The target is a bacterial protein of the GlcNAc-PI de-N-acetylase family: MYRRIQPHFVLTHSLQDPYNYDHPLASHLAQEARIIAQAEGYRPGEKIVAAPPVYCFEPHQPEQCNWKPDVLLDITAVWEKKYQAIQCMQGQEHLWEYYTRVALQRGVQAKRNIGITAARDIVHGEAFQSIFPRVTENLA

The starting design is a 65-residue minibinder: SDPRETAEAVILREPVLQDVVEERGYKSAMLLFIVYSREEDTLTFYGLVVTPEGERVEEISRRRS

Modelled complex:
Amino acid sequence: MYRRIQPHFVLTHSLQDPYNYDHPLASHLAQEARIIAQAEGYRPGEKIVAAPPVYCFEPHQPEQCNWKPDVLLDITAVWEKKYQAIQCMQGQEHLWEYYTRVALQRGVQAKRNIGITAARDIVHGEAFQSIFPRVTENLA
Amino acid sequence: SDPRETAEAVILREPVLQDVVEERGYKSAMLLFIVYSREEDTLTFYGLVVTPEGERVEEISRRRS
Repeated sequence: MYRRIQPHFVLTHSLQDPYNYDHPLASHLAQEARIIAQAEGYRPGEKIVAAPPVYCFEPHQPEQCNWKPDVLLDITAVWEKKYQAIQCMQGQEHLWEYYTRVALQRGVQAKRNIGITAARDIVHGEAFQSIFPRVTENLA
Repeated sequence: SDPRETAEAVILREPVLQDVVEERGYKSAMLLFIVYSREEDTLTFYGLVVTPEGERVEEISRRRS
């Protein structure tokens, strides 16, 4: 299965989480799956497929998780769909407002970072931390 | 890059877990990771599921992005 999929990216949990031990275990498993998928997808005589980037979701207390975002995703166009998905957490309605505030804060951060000339109306954002550095031939 | 492809991976986490637990009668499920494939334009969700028989890693959902 993995060897027939050429992944563009992988999303998982944070590398550290003193409040939820399952999250770092999931992240470790995602990294192992990345290695296995590369090995299963390799074929002699074909181009070697680059390892996909792995991003981790923002945990509830990012400072305590040694988590710092280096990717900000503009989710303004799909925010209503996300809000409906958040509402699937029946019995945890206090989190609907929490995730809304997080999305609004990351939207402000994203807008500030793209600069005044970008002409994008970013309202809601989603933050990620990259587990592996970007490999590139130029800094542009 | 199409922002809908990445954004759907982010927004579908919770509904996918709830649907799988209810549909398959699992005791619980925890999301492990999501893989996006551009060639297939799909999101594949992998979870650790708890069943009466034990725990296992499973492809719990695959959705066209």

The site has two main parts. The binder's first strand pairs with a target strand, making backbone hydrogen bonds to target H8, F9, L11, T12 and H13. The binder's first helix lies across target F57, L73 and F128 and the helix carrying K81 and K82.

All structures and binding effects here are computational estimates that only experiment could confirm. Each candidate is compared with the parent, the best design so far, and substitutions always refer to the binder.

## Candidate 1: D41R, L48K

With D41R and L48K in the second strand, predicted affinity is higher. Leucine 48 has no steady target contact, whereas lysine forms a salt bridge with target D22. Position 41 engages the target in neither form, so the new charge pair is the likelier cause. Both substitutions carry forward.

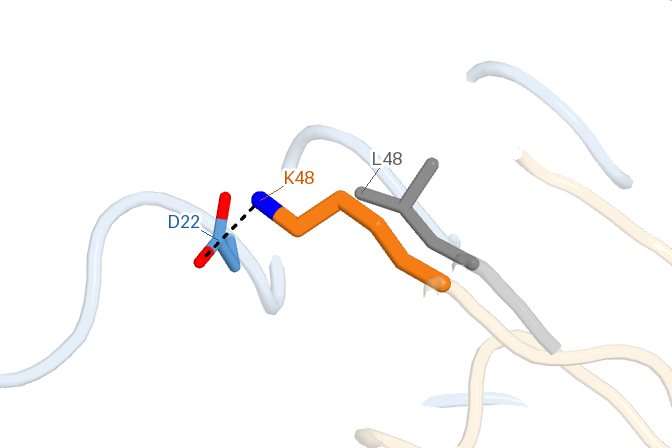
L48K beside target D22, with the old side chain gray, the new one orange and the target's residues blue. Only one of the repeated predictions is pictured each time, with dashes for its possible hydrogen bonds; the discussion ignores those that don't recur across predictions.

## Candidate 2: E40D, Y46L

Computed binding goes down with E40D in a loop and Y46L in the second strand. The shorter aspartate gives up a marginal contact with target R4, while leucine meets target M1 as tyrosine does. These small differences do not clearly explain the loss. The parent stays, as it does after any decline.

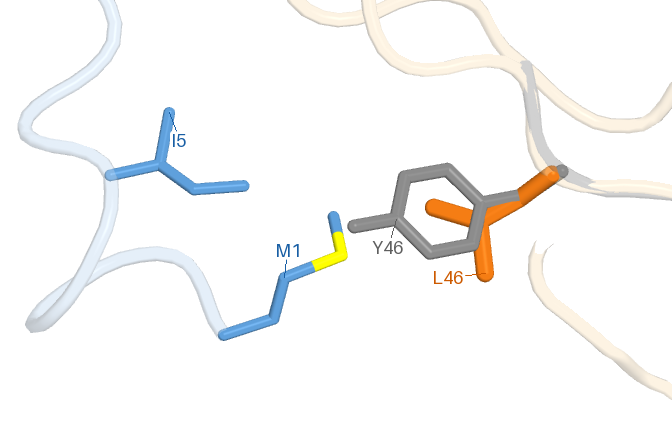
Y46L with target M1 and I5.

## Candidate 3: R13Q, L31H

Combining R13Q in the helix with L31H in the first strand is inferior by the score. Glutamine still rests against target F57. Histidine keeps the backbone bond to target H13 but loses leucine's contact with F57, perhaps because a polar ring suits that hydrophobic surface less well.

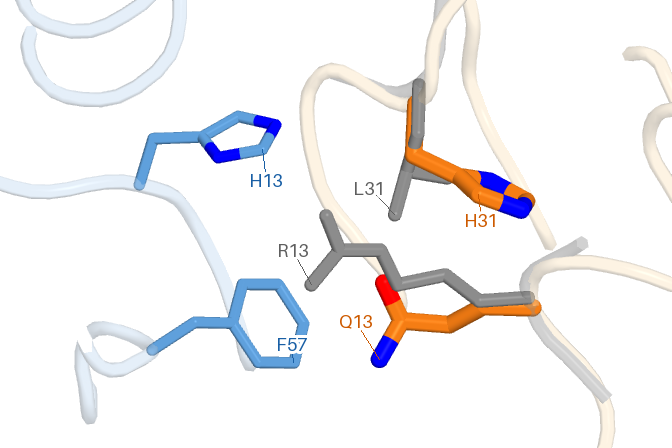
L31H and R13Q with target H13 and F57.

## Candidate 4: V35I, K48N

The strand substitutions V35I and K48N lower predicted affinity. Isoleucine retains valine's contact with target P7 but not with target V10, and neutral asparagine cannot keep the salt bridge to target D22. Either loss could be responsible.

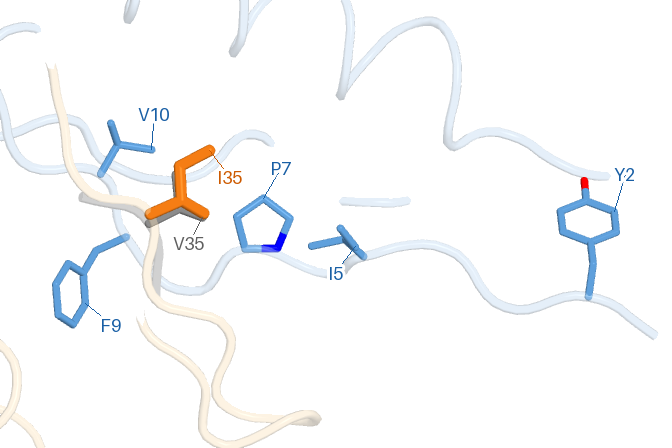
V35I among target Y2, I5, P7, F9 and V10.

## Candidate 5: R4M, K48E

When R4M in the helix accompanies K48E, computed binding goes down. Methionine gains a hydrophobic contact with target V78, but glutamate removes the bridge to target D22, itself an acid. Both candidates that replace binder K48 decline, suggesting that its positive charge is useful.

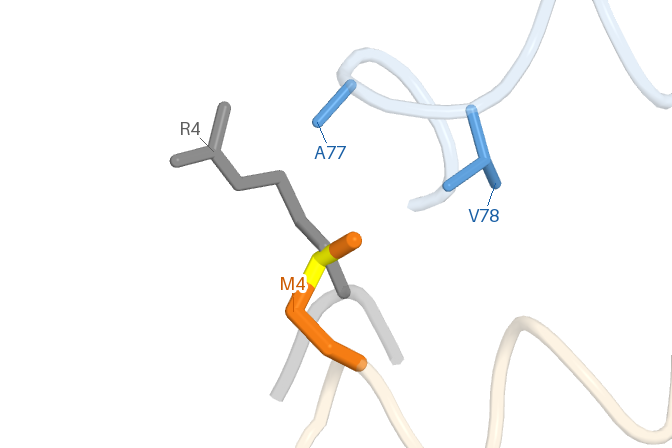
R4M near target A77 and V78.

## Candidate 6: V10R, R13A, P15L, K27P

Predicted affinity is lower with V10R, R13A and P15L in the helix and K27P in the first strand. Binder position 10 trades target L73, E126 and F128 for target F57, which the shortened residue 13 no longer reaches. Leucine 15 keeps target C88 but loses A85. Position 27 has no steady contact either way, though proline can disrupt a strand. No single cause can be separated out.

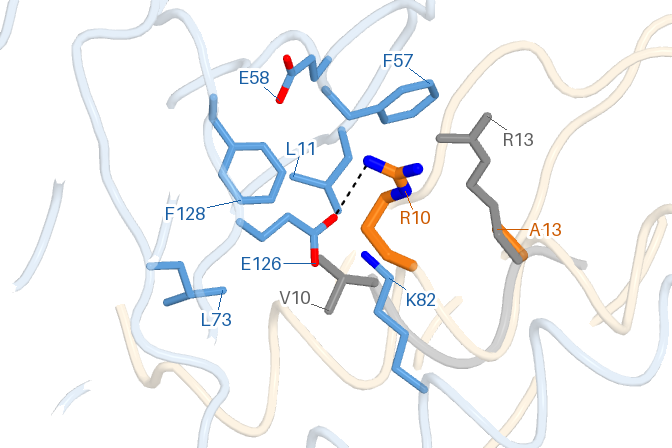
V10R and R13A with target residues including F57, L73, E126 and F128.

## Candidate 7: A7F, R13L

The helix pair A7F and R13L scores as inferior to the parent. Alanine only grazes target L73 and V78, while phenylalanine lies against both and adds I75. Leucine 13, however, loses target F57. That loss may outweigh the added hydrophobic contact, or the new ring may be too bulky.

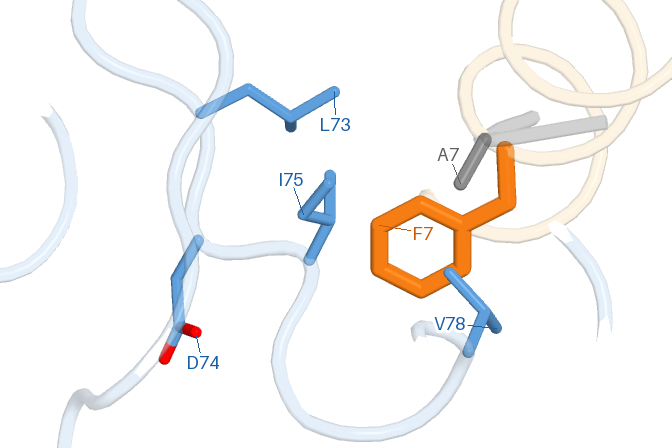
A7F with target L73, D74, I75 and V78.

## Candidate 8: A9I, F33M

With A9I in the helix and F33M in the first strand, computed binding falls. Isoleucine makes fuller contact with target F9, and methinine-length reach is enough for residue 33 to keep target M1, V10, T12 and A30. The contacts leave the decline unexplained, although a flexible chain may fill this pocket less well than a rigid ring.

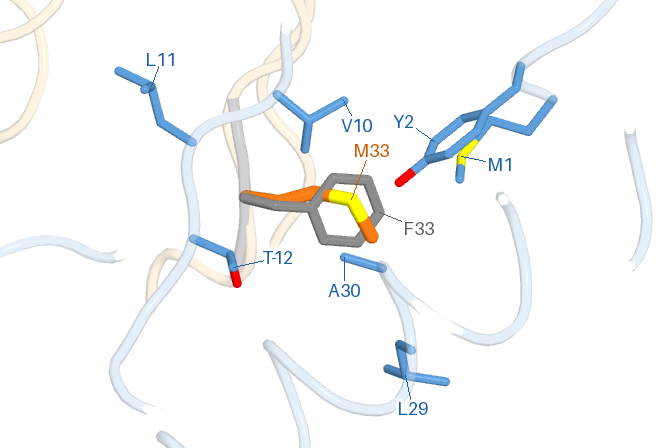
F33M with target residues including M1, V10, T12 and A30.

## Candidate 9: P3A, R4E

P3A and R4E, at the start of the helix, raise predicted affinity. Neither position has a steady target contact before or after. Further along, binder R13 gains a salt bridge with target E126, while also approaching the like charge of target K82. The benefit may be indirect, since glutamate generally suits a helix's amino end. This candidate becomes the parent.

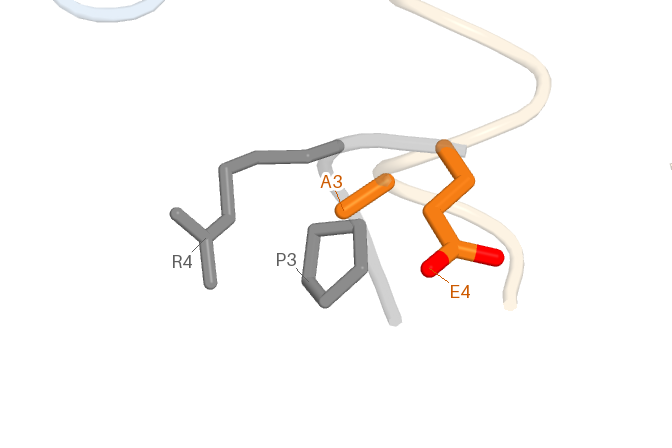
R4E and P3A, with the old binder laid onto the new pose and no target residue close enough to draw.

## Candidate 10: A9F, V35M

Computed binding goes down sharply with A9F and V35M. Phenylalanine settles against target F9, and methionine reaches beyond target P7 and V10 to A33 and A37. Meanwhile, binder R13 loses its salt bridge and binder Y36 its side-chain contact with target H8. The larger residues may be pushing the interface out of position.

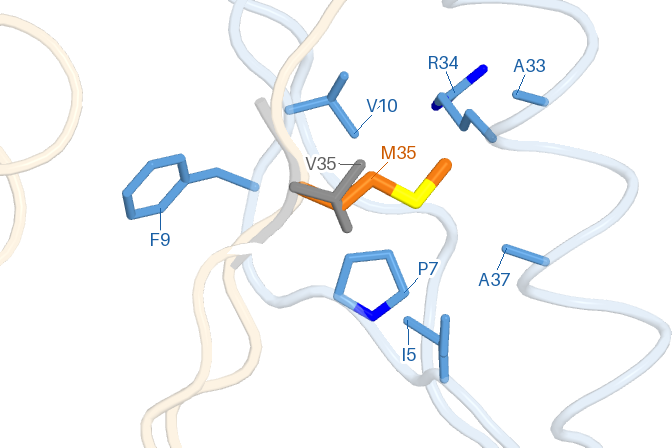
V35M with target residues including P7, V10, A33 and A37.

## Candidate 11: L31A, I34L

L31A and I34L in the first strand give a far inferior score. Both positions keep their backbone bonds, yet both lose target F57, and binder R13 loses its bridge to target E126. Strand pairing alone appears insufficient without suitable hydrophobic side chains.

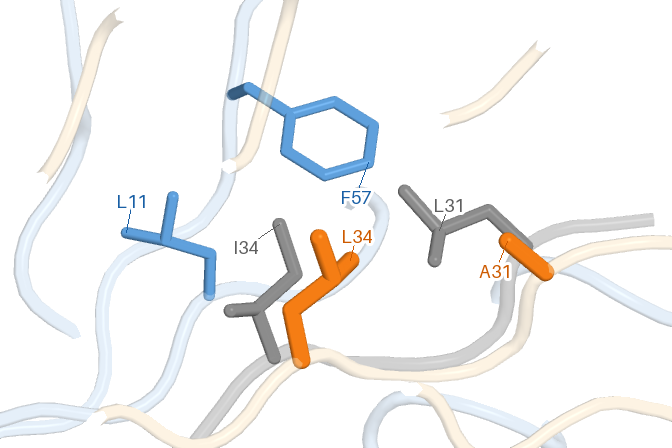
I34L and L31A with target L11 and F57.

## Candidate 12: L32Q, F33Y

Predicted affinity is much lower for the neighbouring substitutions L32Q and F33Y. Glutamine keeps the backbone bond to target T12 but leaves target A26. Tyrosine moves away from target V10, T12 and A30 toward I36 and E32, hydrogen bonding to the latter. Added polarity probably fits this largely hydrophobic patch poorly.

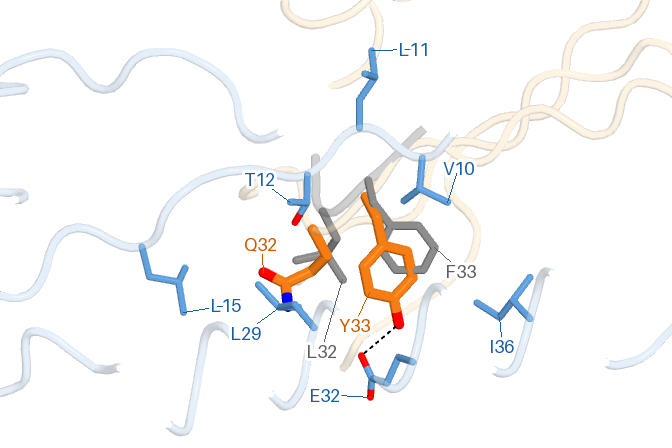
F33Y and L32Q with target residues including V10, T12, L29, E32 and I36.

## Candidate 13: L32M, R38S

L32M in the first strand and R38S in the following loop bring computed binding down. Methionine preserves leucine's contacts. Serine still touches target H8 but lacks arginine's hydrogen bond to it, a plausible cost even though binder D2 gains a bond to that histidine.

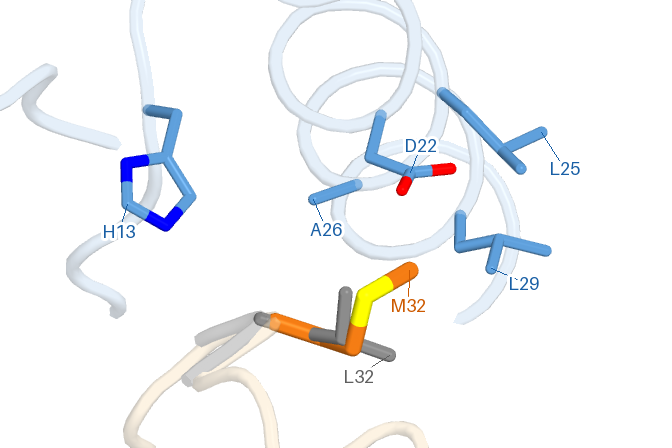
L32M with target H13, D22, L25, A26 and L29.

## Candidate 14: L32I, Y36L, E59D, R62K

Together, L32I and Y36L in the first strand and E59D and R62K in the third are far inferior by the score. Positions 32 and 36 keep their partners, 59 has none, and 62 sheds a like-charge approach to target R3. None of this explains the drop. Elsewhere, binder R13 loses its salt bridge and binder R38 exchanges its bond to target H8 for a backbone bond to target Q6, which may contribute.

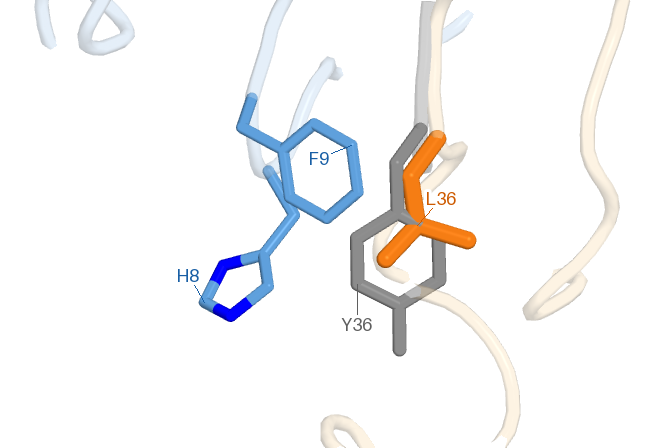
Y36L with target H8 and F9.

## Candidate 15: A7V, V35A, E40R, Y46F

With A7V, V35A, E40R and Y46F, computed binding goes up. In the helix, valine 7 adds target I75 and K82 to alanine's contact with V78. Arginine 40 hydrogen bonds from its loop to the backbone of target R4, and phenylalanine 46 meets target I5, where neither position had a steady partner in the parent. Alanine 35 only skims target P7 and V10, which valine touches more fully. The gains may outweigh that retreat, but the credit cannot be divided. All four carry forward.

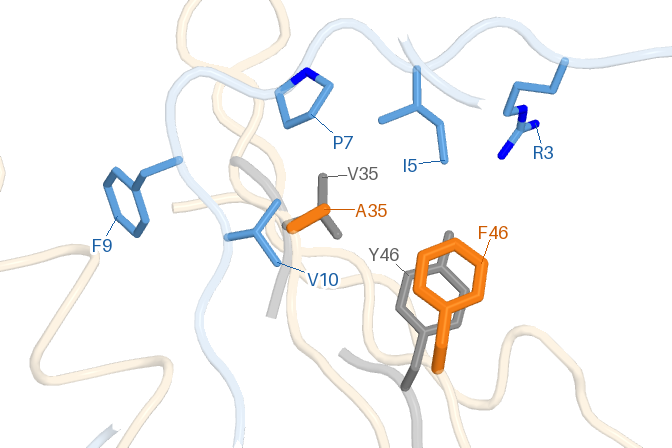
V35A and Y46F with target R3, I5, P7, F9 and V10.

## Candidate 16: V7L, I11Y

The helix substitutions V7L and I11Y leave predicted affinity far lower. Leucine keeps valine's partners. Tyrosine abandons isoleucine's place against target K81, K82 and A85 and merely brushes Y83, while binder E8 loses its salt bridge to target K81. The ring is probably too large for the space between the helices, though leucine may share the blame.

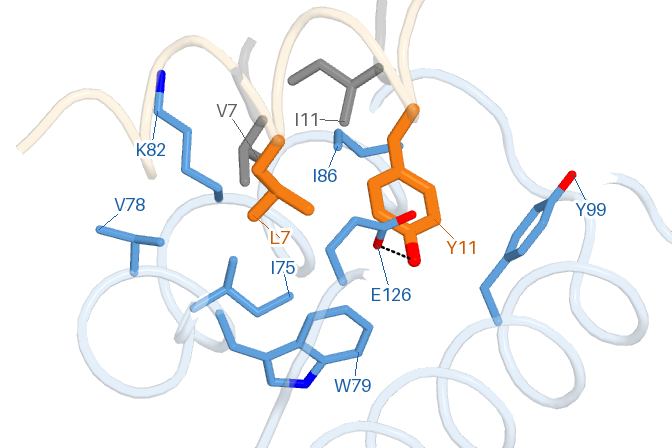
I11Y and V7L with target residues including I75, V78 and K82.

## The resulting design

Candidate 15 is the best overall, with a confidently modelled interface and predicted affinity far higher than the starting design's. It carries P3A, R4E, A7V, V35A, E40R, D41R, Y46F and L48K.

Its sequence is: SDAEETVEAVILREPVLQDVVEERGYKSAMLLFIAYSRERRTLTFFGKVVTPEGERVEEISRRRS

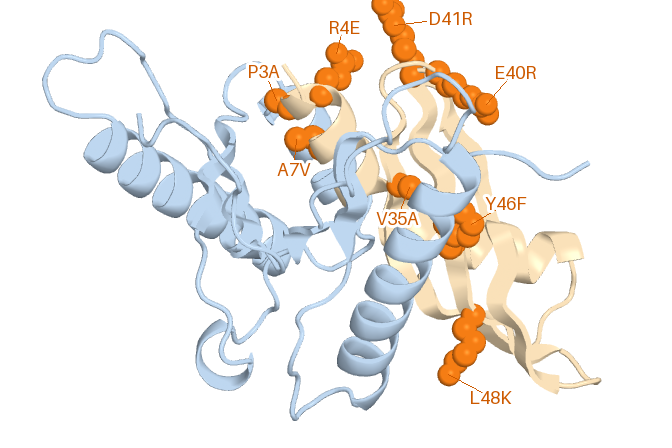
The whole final complex, with the target pale blue, the binder pale orange and side chains that differ from the start as orange spheres.

## What this target wants

The predictions favor a paired strand, held by backbone bonds from binder L31, L32, I34 and Y36, with hydrophobic side chains. Binder L32 covers target A26 and L29, and binder F33 fills the patch around target V10, T12 and A30. On the helix, they favor compact branched residues, V7 and I11, with E4 and E8 pairing with target K81 and R13 lying against target F57.

At the edge, the favored design uses binder R38 and R40 for hydrogen bonds and F46 to cover target I5. Lysine is preferred at binder position 48, although its bridge to target D22 is not among the final model's contacts.

The predictions disfavor candidates with more polar residues at binder positions 31 to 33, bulkier ones at 9, 11 or 35, or replacements for R13. Extra contact alone does not ensure higher predicted affinity. Because every candidate combines substitutions, these preferences remain inferences.